The target is a DUF2470 domain-containing protein from Microbacterium.

Target sequence: MTLHFEADVVHAVLAHLNDDHAEASRAIVHAFADATASDVSMVGLDGDGGDWEYTDAAGDVVHTRIPWPHEVTERDEVRDTFDALHARARERLGGRPHSR

Starting nanobody, numbered sequentially along the chain: EVQLLESGGGEVQPGGSLRLSCAASGFTISKYVMSWYRQAPGKQREWVSTIIAFGRKEYAESVKGRFTISRDNAKNTLYLQMSSLRAEDTAVYYCATLIFGPIGGGEKLTQYWGQGTLVTVKP

Predicted complex (target, then binder):
């Protein structure tokens, strides 16, 4: 069952992440949705994932949902879970060859 | 230091009106979500209304059409205008905000509460 947050929690998190961590949202969308995305903003979240909007290469506004690495069961986990997703995005975008 | 101080509670007859105030200090209310919550005896605290930075207002279904949230940015004060009050509106009303702050070692979302103001709707 997906945890849904109260409206004020959602709005406070979105405002903070968009104002202070917009580069993280760009990295997340680039890594997991569209590497050509521009004008990335976060527009929603719940216990299972986040929702973003971006402009694609054709100039269309696209809505995408990217799951959290781990289910979020409390509001206090959201910031750490966002950081974990961002870290995975950075690793994916780093493109380093995997050694065998 | 973030502080929230509610006032304006009291006793009122059914169908009556009250205006609650919440004086805020330590932050600029126009930049953050501001909310009212309430807690009736024997019940869990419940969300009532929120106003966000762009002025969009949201209400719990139980109060929609009867309550109006607003703020005066010059006075750094949040309001709840309550009308058509009913017995089920009897509760302690709390002002709240959500701020990312350093408490707890790092960026954590912290909810700040006032002390509450009692609203009693008498039969």
């Amino acid at each position: 069952m997906t945890l849904h947050f109260e409206a004020d929690v959602v709005h406070a998190v979105l405002a903070h992440l968009n104002d202070d961590h917009a580069e993280a949202s760009r990295a997340i969308v680039h890594a997991f949705a569209d590497a050509t995305a521009s004008d990335v903003s976060m527009v929603g979240l719940d216990g299972d994932g986040g929702d973003w909007e971006y402009t694609d290469a054709a100039g269309d506004v696209v809505h995408t949902r990217i799951p959290w690495p781990h289910e979020v069961t409390e509001r206090d986990e959201v910031r750490d879970t966002f950081d974990a997703l961002h870290a995975r995005a950075r690793e994916r975008l780093g493109g380093r060859p995997h050694s065998r | 230091e973030v502080q929230l101080l509610e006032s304006g509670g009291g006793e009122v007859q059914p169908g009556g009106s009250l205006r609650l105030s919440c004086a805020a200090s330590g932050f600029t209310i126009s930049k953050y979500v501001m909310s009212w919550y309430r807690q009736a005896p024997g019940k869990q605290r419940e969300w009532v209304s929120t106003i966000i930075a762009f002025g969009r207002k949201e209400y719990a279904e139980s109060v929609k059409g009867r309550f109006t949230i607003s703020r005066d940015n010059a006075k750094n004060t949040l309001y709840l205008q309550m009308s058509s009050l009913r017995a089920e509106d009897t509760a302690v009303y709390y002002c709240a905000t959500l701020i990312f702050g350093p408490i707890g070692g790092g960026e954590k979302l912290t909810q700040y509460w006032g002390q509450g103001t009692l609203v009693t709707v008498k039969p």

All structures and binding outcomes here are computed predictions, and none comes from an experiment.

## Mutant 1: F100M

What happens when F100M puts methionine in place of a phenylalanine in the binder's CDR3 loop?

Result: The mutant scores above the starting design and becomes the baseline. M100 still rests against target V13 and H16 but no longer against R79, and the binder shifts. Binder K31 gains a salt bridge to target D19, and binder Y32 meets target A12 and A15. These gains may outweigh the losses: binder V33 leaves target A12, and binder S35 and Y37 stop hydrogen bonding to target D8.

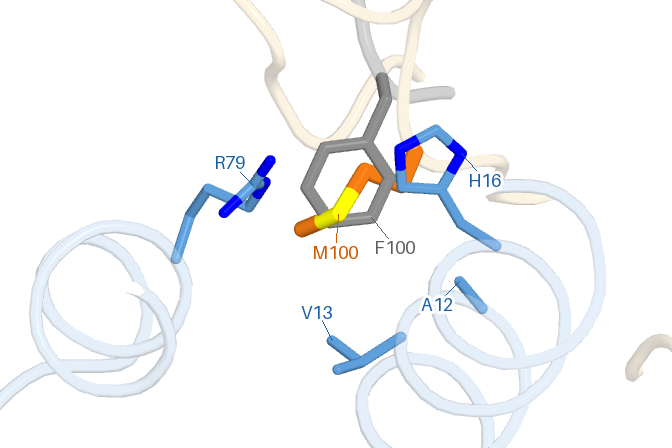
F100M near target A12, V13, H16 and R79, with the old side chain gray, the new one orange and target residues blue. Only one of the repeated predictions is pictured each time, with dashes for its possible hydrogen bonds; the text follows the consensus of the predictions, so the two can differ.

## Mutant 2: I29F and A53P

Do I29F in CDR1 and A53P in CDR2 make a difference?

Result: The mutant scores about level with the baseline, which stays. Binder position 29 has no lasting contact with the target as either residue, and proline at 53 lies against target H11 as alanine does.

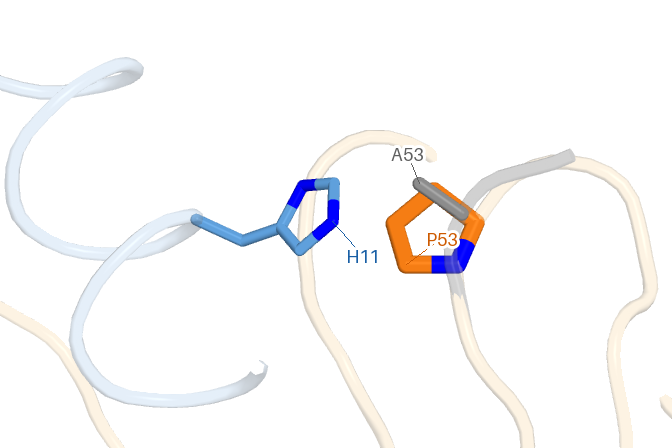
A53P beside target H11.

## Mutant 3: M100F and G101L

How does the binder fare when M100F restores the ring and G101L enlarges its neighbor?

Result: It is predicted to bind better, and both replacements carry forward. The pose shifts again, undoing the contact gains and losses of mutant 1: binder F100 regains target R79, and binder S35 and Y37 bond to target D8. Only G101L now differs from the start, so it accounts for the net gain. L101 makes no steady target contact, but replacing a flexible glycine may help the loop hold its shape.

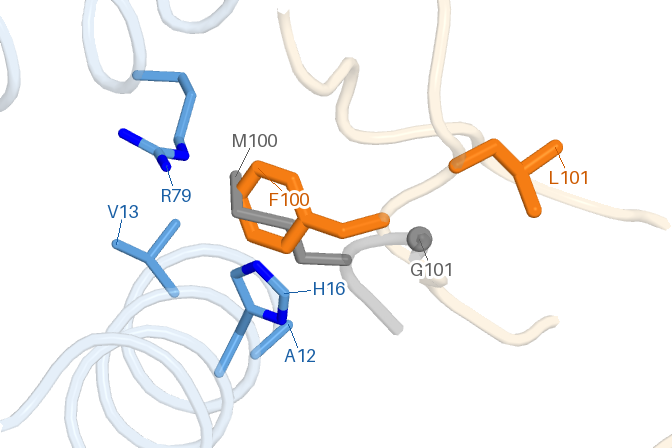
M100F and G101L with target A12, V13, H16 and R79.

## Mutant 4: E107N and K108R

In CDR3, E107N removes a negative charge and K108R keeps a positive one. What follows?

Result: The mutant scores far below the baseline and has no reliable bound pose. In the baseline, binder E107 hydrogen bonds to target H16 and H21 and forms a salt bridge with target R79, while binder K108 pairs with target D76. The shorter, neutral asparagine cannot make that bridge to R79, a plausible cause, though neither replacement is tested alone.

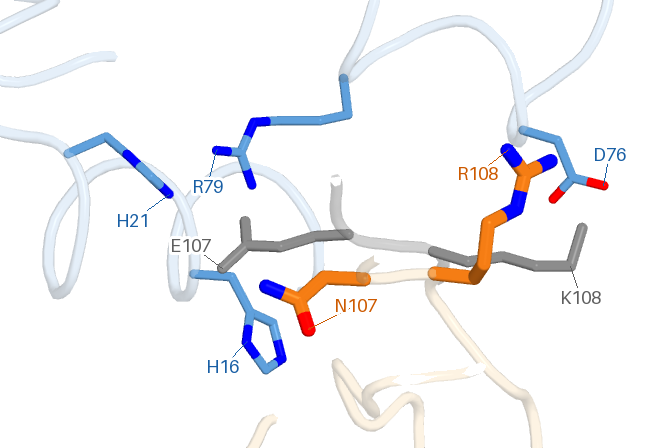
E107N and K108R with target H16, H21, D76 and R79.

## Mutant 5: S35A and L109I

What comes of combining S35A in CDR1 with L109I in CDR3?

Result: Predicted binding is much worse, and the binder cannot be placed with confidence. Alanine lacks the hydroxyl through which binder S35 bonds to target D8. Binder L109 only grazes target V9, A12 and V13, but isoleucine branches closer to the backbone and could disturb the loop. Either replacement may be responsible.

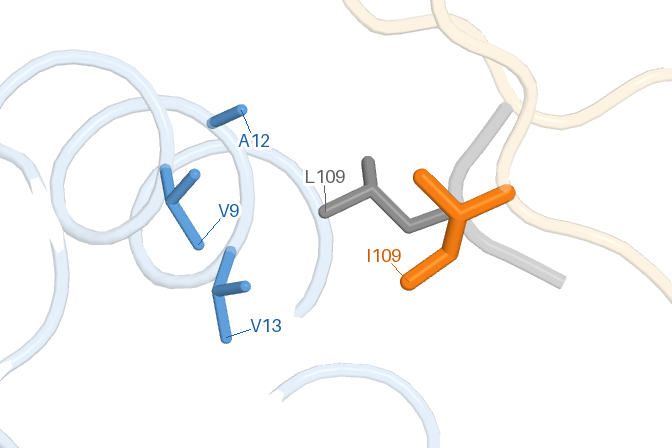
L109I laid onto the baseline pose, near target V9, A12 and V13.

## Mutant 6: S35D and L109F

How do the same positions respond to an acid and a ring, S35D and L109F?

Result: The pair is expected to hurt greatly, and no dependable pose emerges. Aspartate would put a negative charge beside target D8, where serine donates a hydrogen bond. Phenylalanine might also crowd the target helix that leucine just brushes.

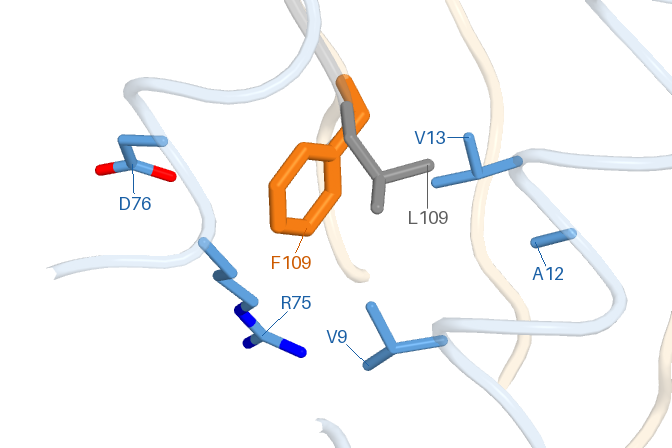
L109F laid onto the baseline pose, with target V9, A12, V13, R75 and D76.

## Mutant 7: S35N and E58K

What if S35N accompanies a charge reversal in CDR2, E58K?

Result: This mutant falls far below the baseline, its placement uncertain. Asparagine can donate a hydrogen bond but may be too large for serine's place beside target D8. Binder E58 touches and hydrogen bonds to target H11, and lysine cannot accept such a bond as glutamate can. The two effects cannot be separated.

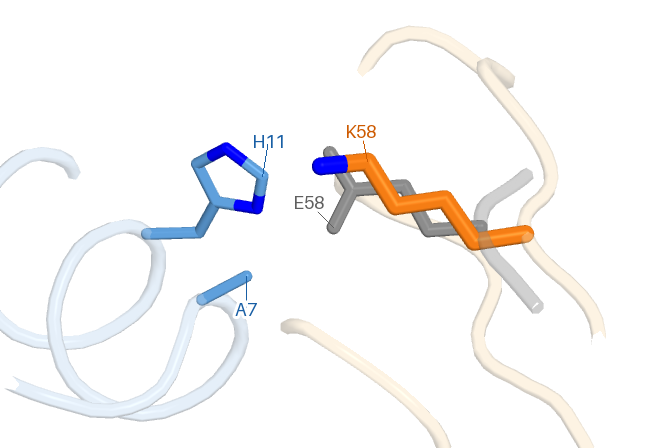
E58K near target A7 and H11.

## Mutant 8: E58L and F100L

Does leucine suit both CDR2 and CDR3, as E58L and F100L?

Result: The mutant is predicted to bind far worse and lacks a convincing pose. Leucine at binder position 58 cannot hydrogen bond to target H11. At 100, it offers less surface than the ring that spans target V13, H16 and R79. Either loss could matter.

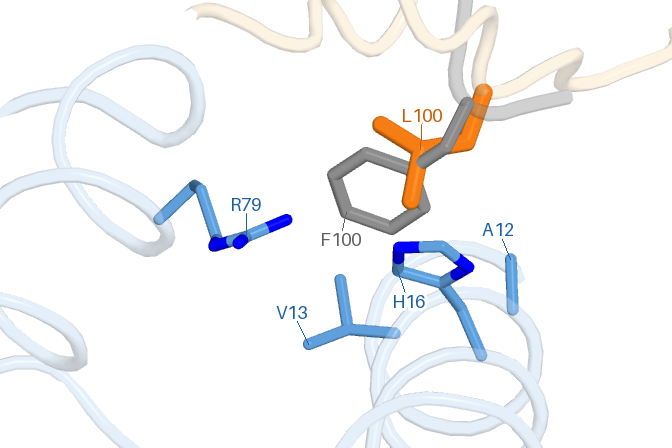
F100L with target A12, V13, H16 and R79.

## Mutant 9: L98Y

What does a larger side chain near the start of CDR3, L98Y, do?

Result: It scores below the baseline and is dropped. Tyrosine lies against target D8, V9 and A12, just as leucine does, so the contacts do not explain the decline. A bulkier, more polar ring may fit this patch of helix less comfortably.

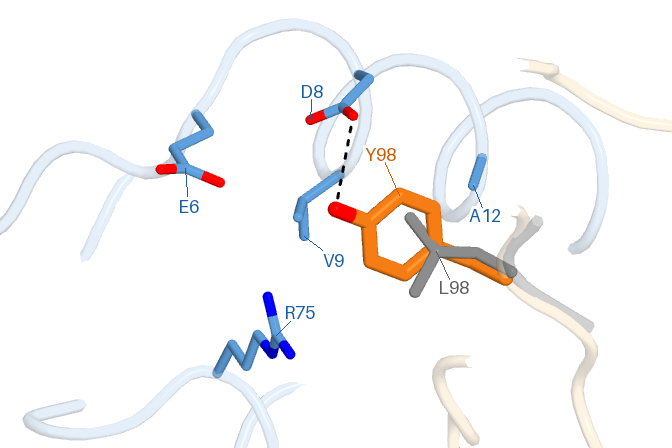
L98Y with target E6, D8, V9, A12 and R75.

## Mutant 10: L98Y and E107D

And if L98Y comes with E107D, which shortens an acid by one carbon?

Result: The pair scores far below the baseline, with no trustworthy pose. L98Y alone costs less, so E107D appears to add damage. Aspartate keeps the charge but may not reach target H16, H21 and R79 as glutamate does.

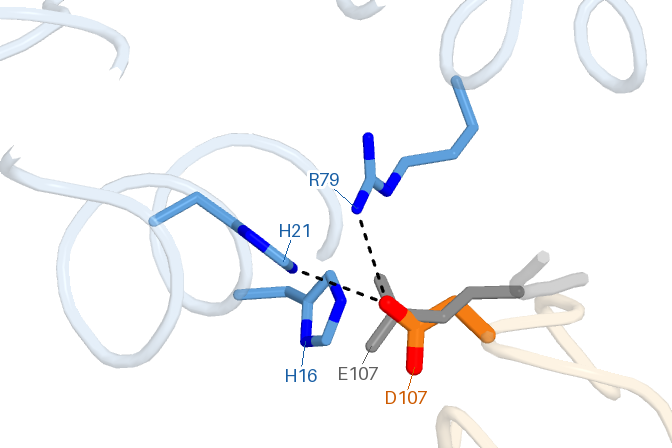
E107D with target H16, H21 and R79.

## Mutant 11: S35G and L98I

How do S35G, which removes a side chain, and L98I, which reshapes one, fare together?

Result: They are expected to hurt badly, and the complex is no longer confidently modelled. Binder S35 and L98 both meet target D8 in the baseline. Glycine gives up the hydrogen bond, and isoleucine may sit differently against target D8, V9 and A12, but neither can be singled out.

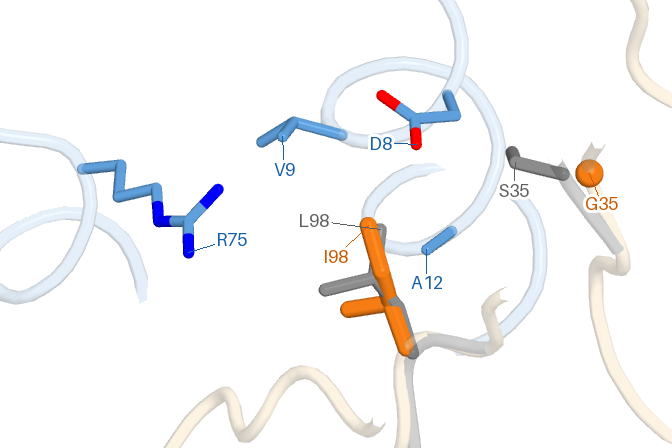
L98I and S35G with target D8, V9, A12 and R75.

## Mutant 12: F100E and E107D

What happens with two acidic replacements in CDR3, F100E and E107D?

Result: Predicted binding drops far below the baseline's, without a reliable pose. Glutamate at binder position 100 could in principle pair with target R79, but it would also bring a charge against nonpolar target V13. E107D again shortens a well-connected side chain, so both may contribute.

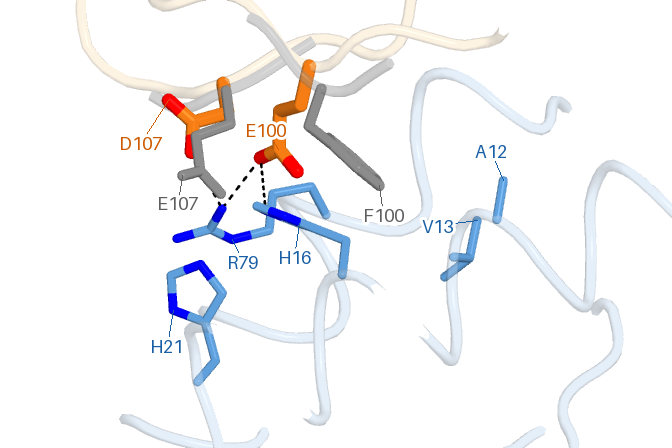
F100E and E107D with target A12, V13, H16, H21 and R79.

## Mutant 13: L101G and T110I

Does it matter if L101G returns glycine to CDR3 alongside T110I?

Result: The mutant is predicted to bind worse. Neither position holds a steady target contact before or after, yet binder E107 stops packing against target H16. An indirect effect on loop shape would fit mutant 3, although T110I may share the responsibility.

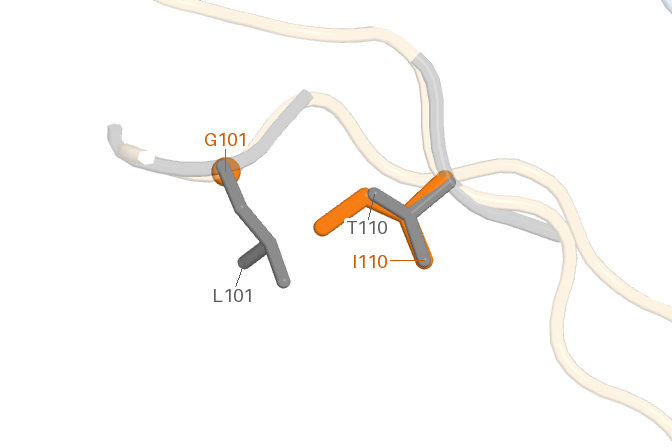
L101G and T110I, with no target residue close enough to draw.

## Mutant 14: F100L

What does F100L do by itself?

Result: It scores far below the baseline and leaves the pose uncertain. This replacement alone could therefore explain mutant 8, leaving the effect of E58L unknown. Since methionine works here in mutant 1, with glycine next door, a ring is not always needed. Leucine's shorter, branched shape may keep it from settling across target V13 and H16.

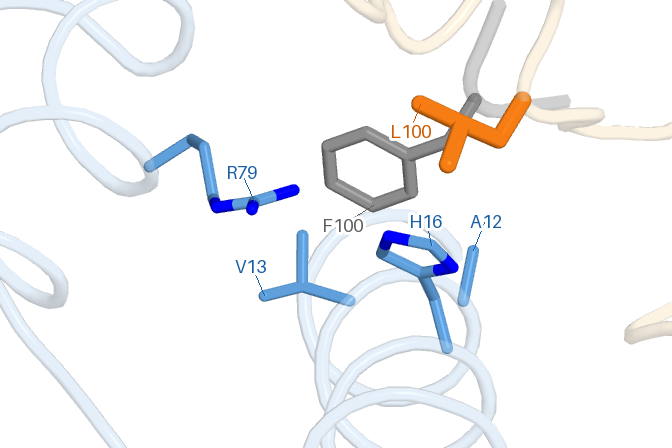
F100L beside target A12, V13, H16 and R79.

## Mutant 15: I52H

How does CDR2 respond to a polar ring, I52H?

Result: The replacement is expected to hurt severely, and no clear binding pose remains. Binder I52 provides a nonpolar surface for target H11. Histidine differs in shape and polarity, and may upset that fit or the hydrogen bond from binder E58 to the same target residue.

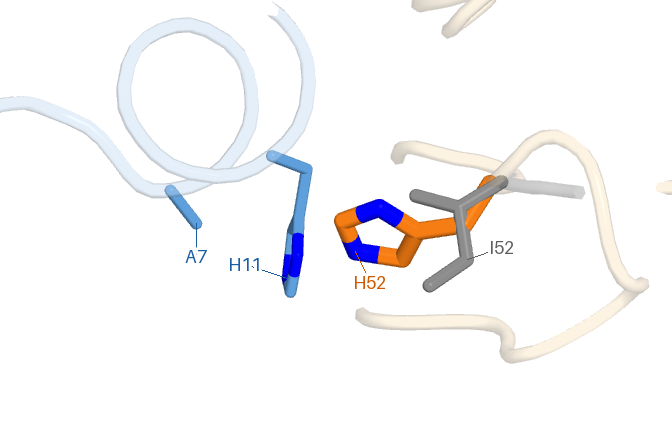
I52H laid onto the baseline pose, near target A7 and H11.

## Mutant 16: P102L and G106R

What follows when CDR3 trades a proline and a glycine through P102L and G106R?

Result: The mutant scores above the baseline, and both replacements are kept. Binder R106 forms a salt bridge with target D80, where glycine has no steady contact. Binder R56 loses a hydrogen bond to target H11, and binder K108 its salt bridge to target D76. The new charge pair plausibly outweighs these losses, though P102L, with no lasting target contact before or after, may help by altering the loop.

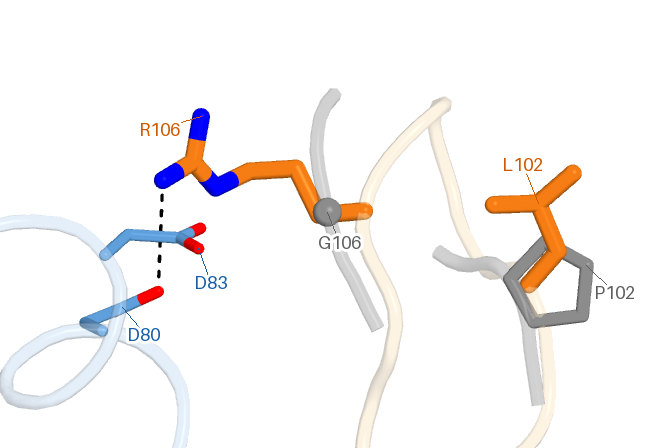
G106R and P102L with target D80 and D83.

## What the target wants

Mutant 16 is the best design overall. It carries G101L, P102L and G106R and is predicted to bind far better than the start, with a confidently modelled interface.

Final sequence: EVQLLESGGGEVQPGGSLRLSCAASGFTISKYVMSWYRQAPGKQREWVSTIIAFGRKEYAESVKGRFTISRDNAKNTLYLQMSSLRAEDTAVYYCATLIFLLIGGREKLTQYWGQGTLVTVKP

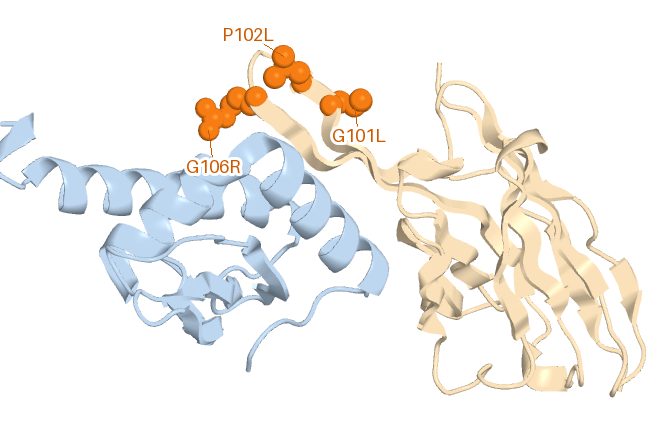
The final complex, with the target pale blue, the binder pale orange and side chains that differ from the start as orange spheres.

The predictions favor keeping the binder's original grip on the helix around target D8 to H16. Target D8 takes hydrogen bonds from the hydroxyls of binder S35 and Y37, with binder V33, T50 and L98 packed around it and binder W47 against target E6 and A7. Target H11 suits nonpolar I52 and hydrogen-bonding E58 on the binder.

In CDR3, they favor leucine at 98, phenylalanine at 100 across target V13, H16 and R79, and a full-length glutamate at 107 for target H16, H21 and R79. Binder Q111 adds a hydrogen bond to target R75. Room for predicted improvement lies in this loop, with leucine at 101 and with leucine at 102 accompanying an arginine at 106 that faces target D80.

The predictions argue against I52H, L98Y and F100L individually, and against every tested combination that replaces binder S35, E58, E107 or L109.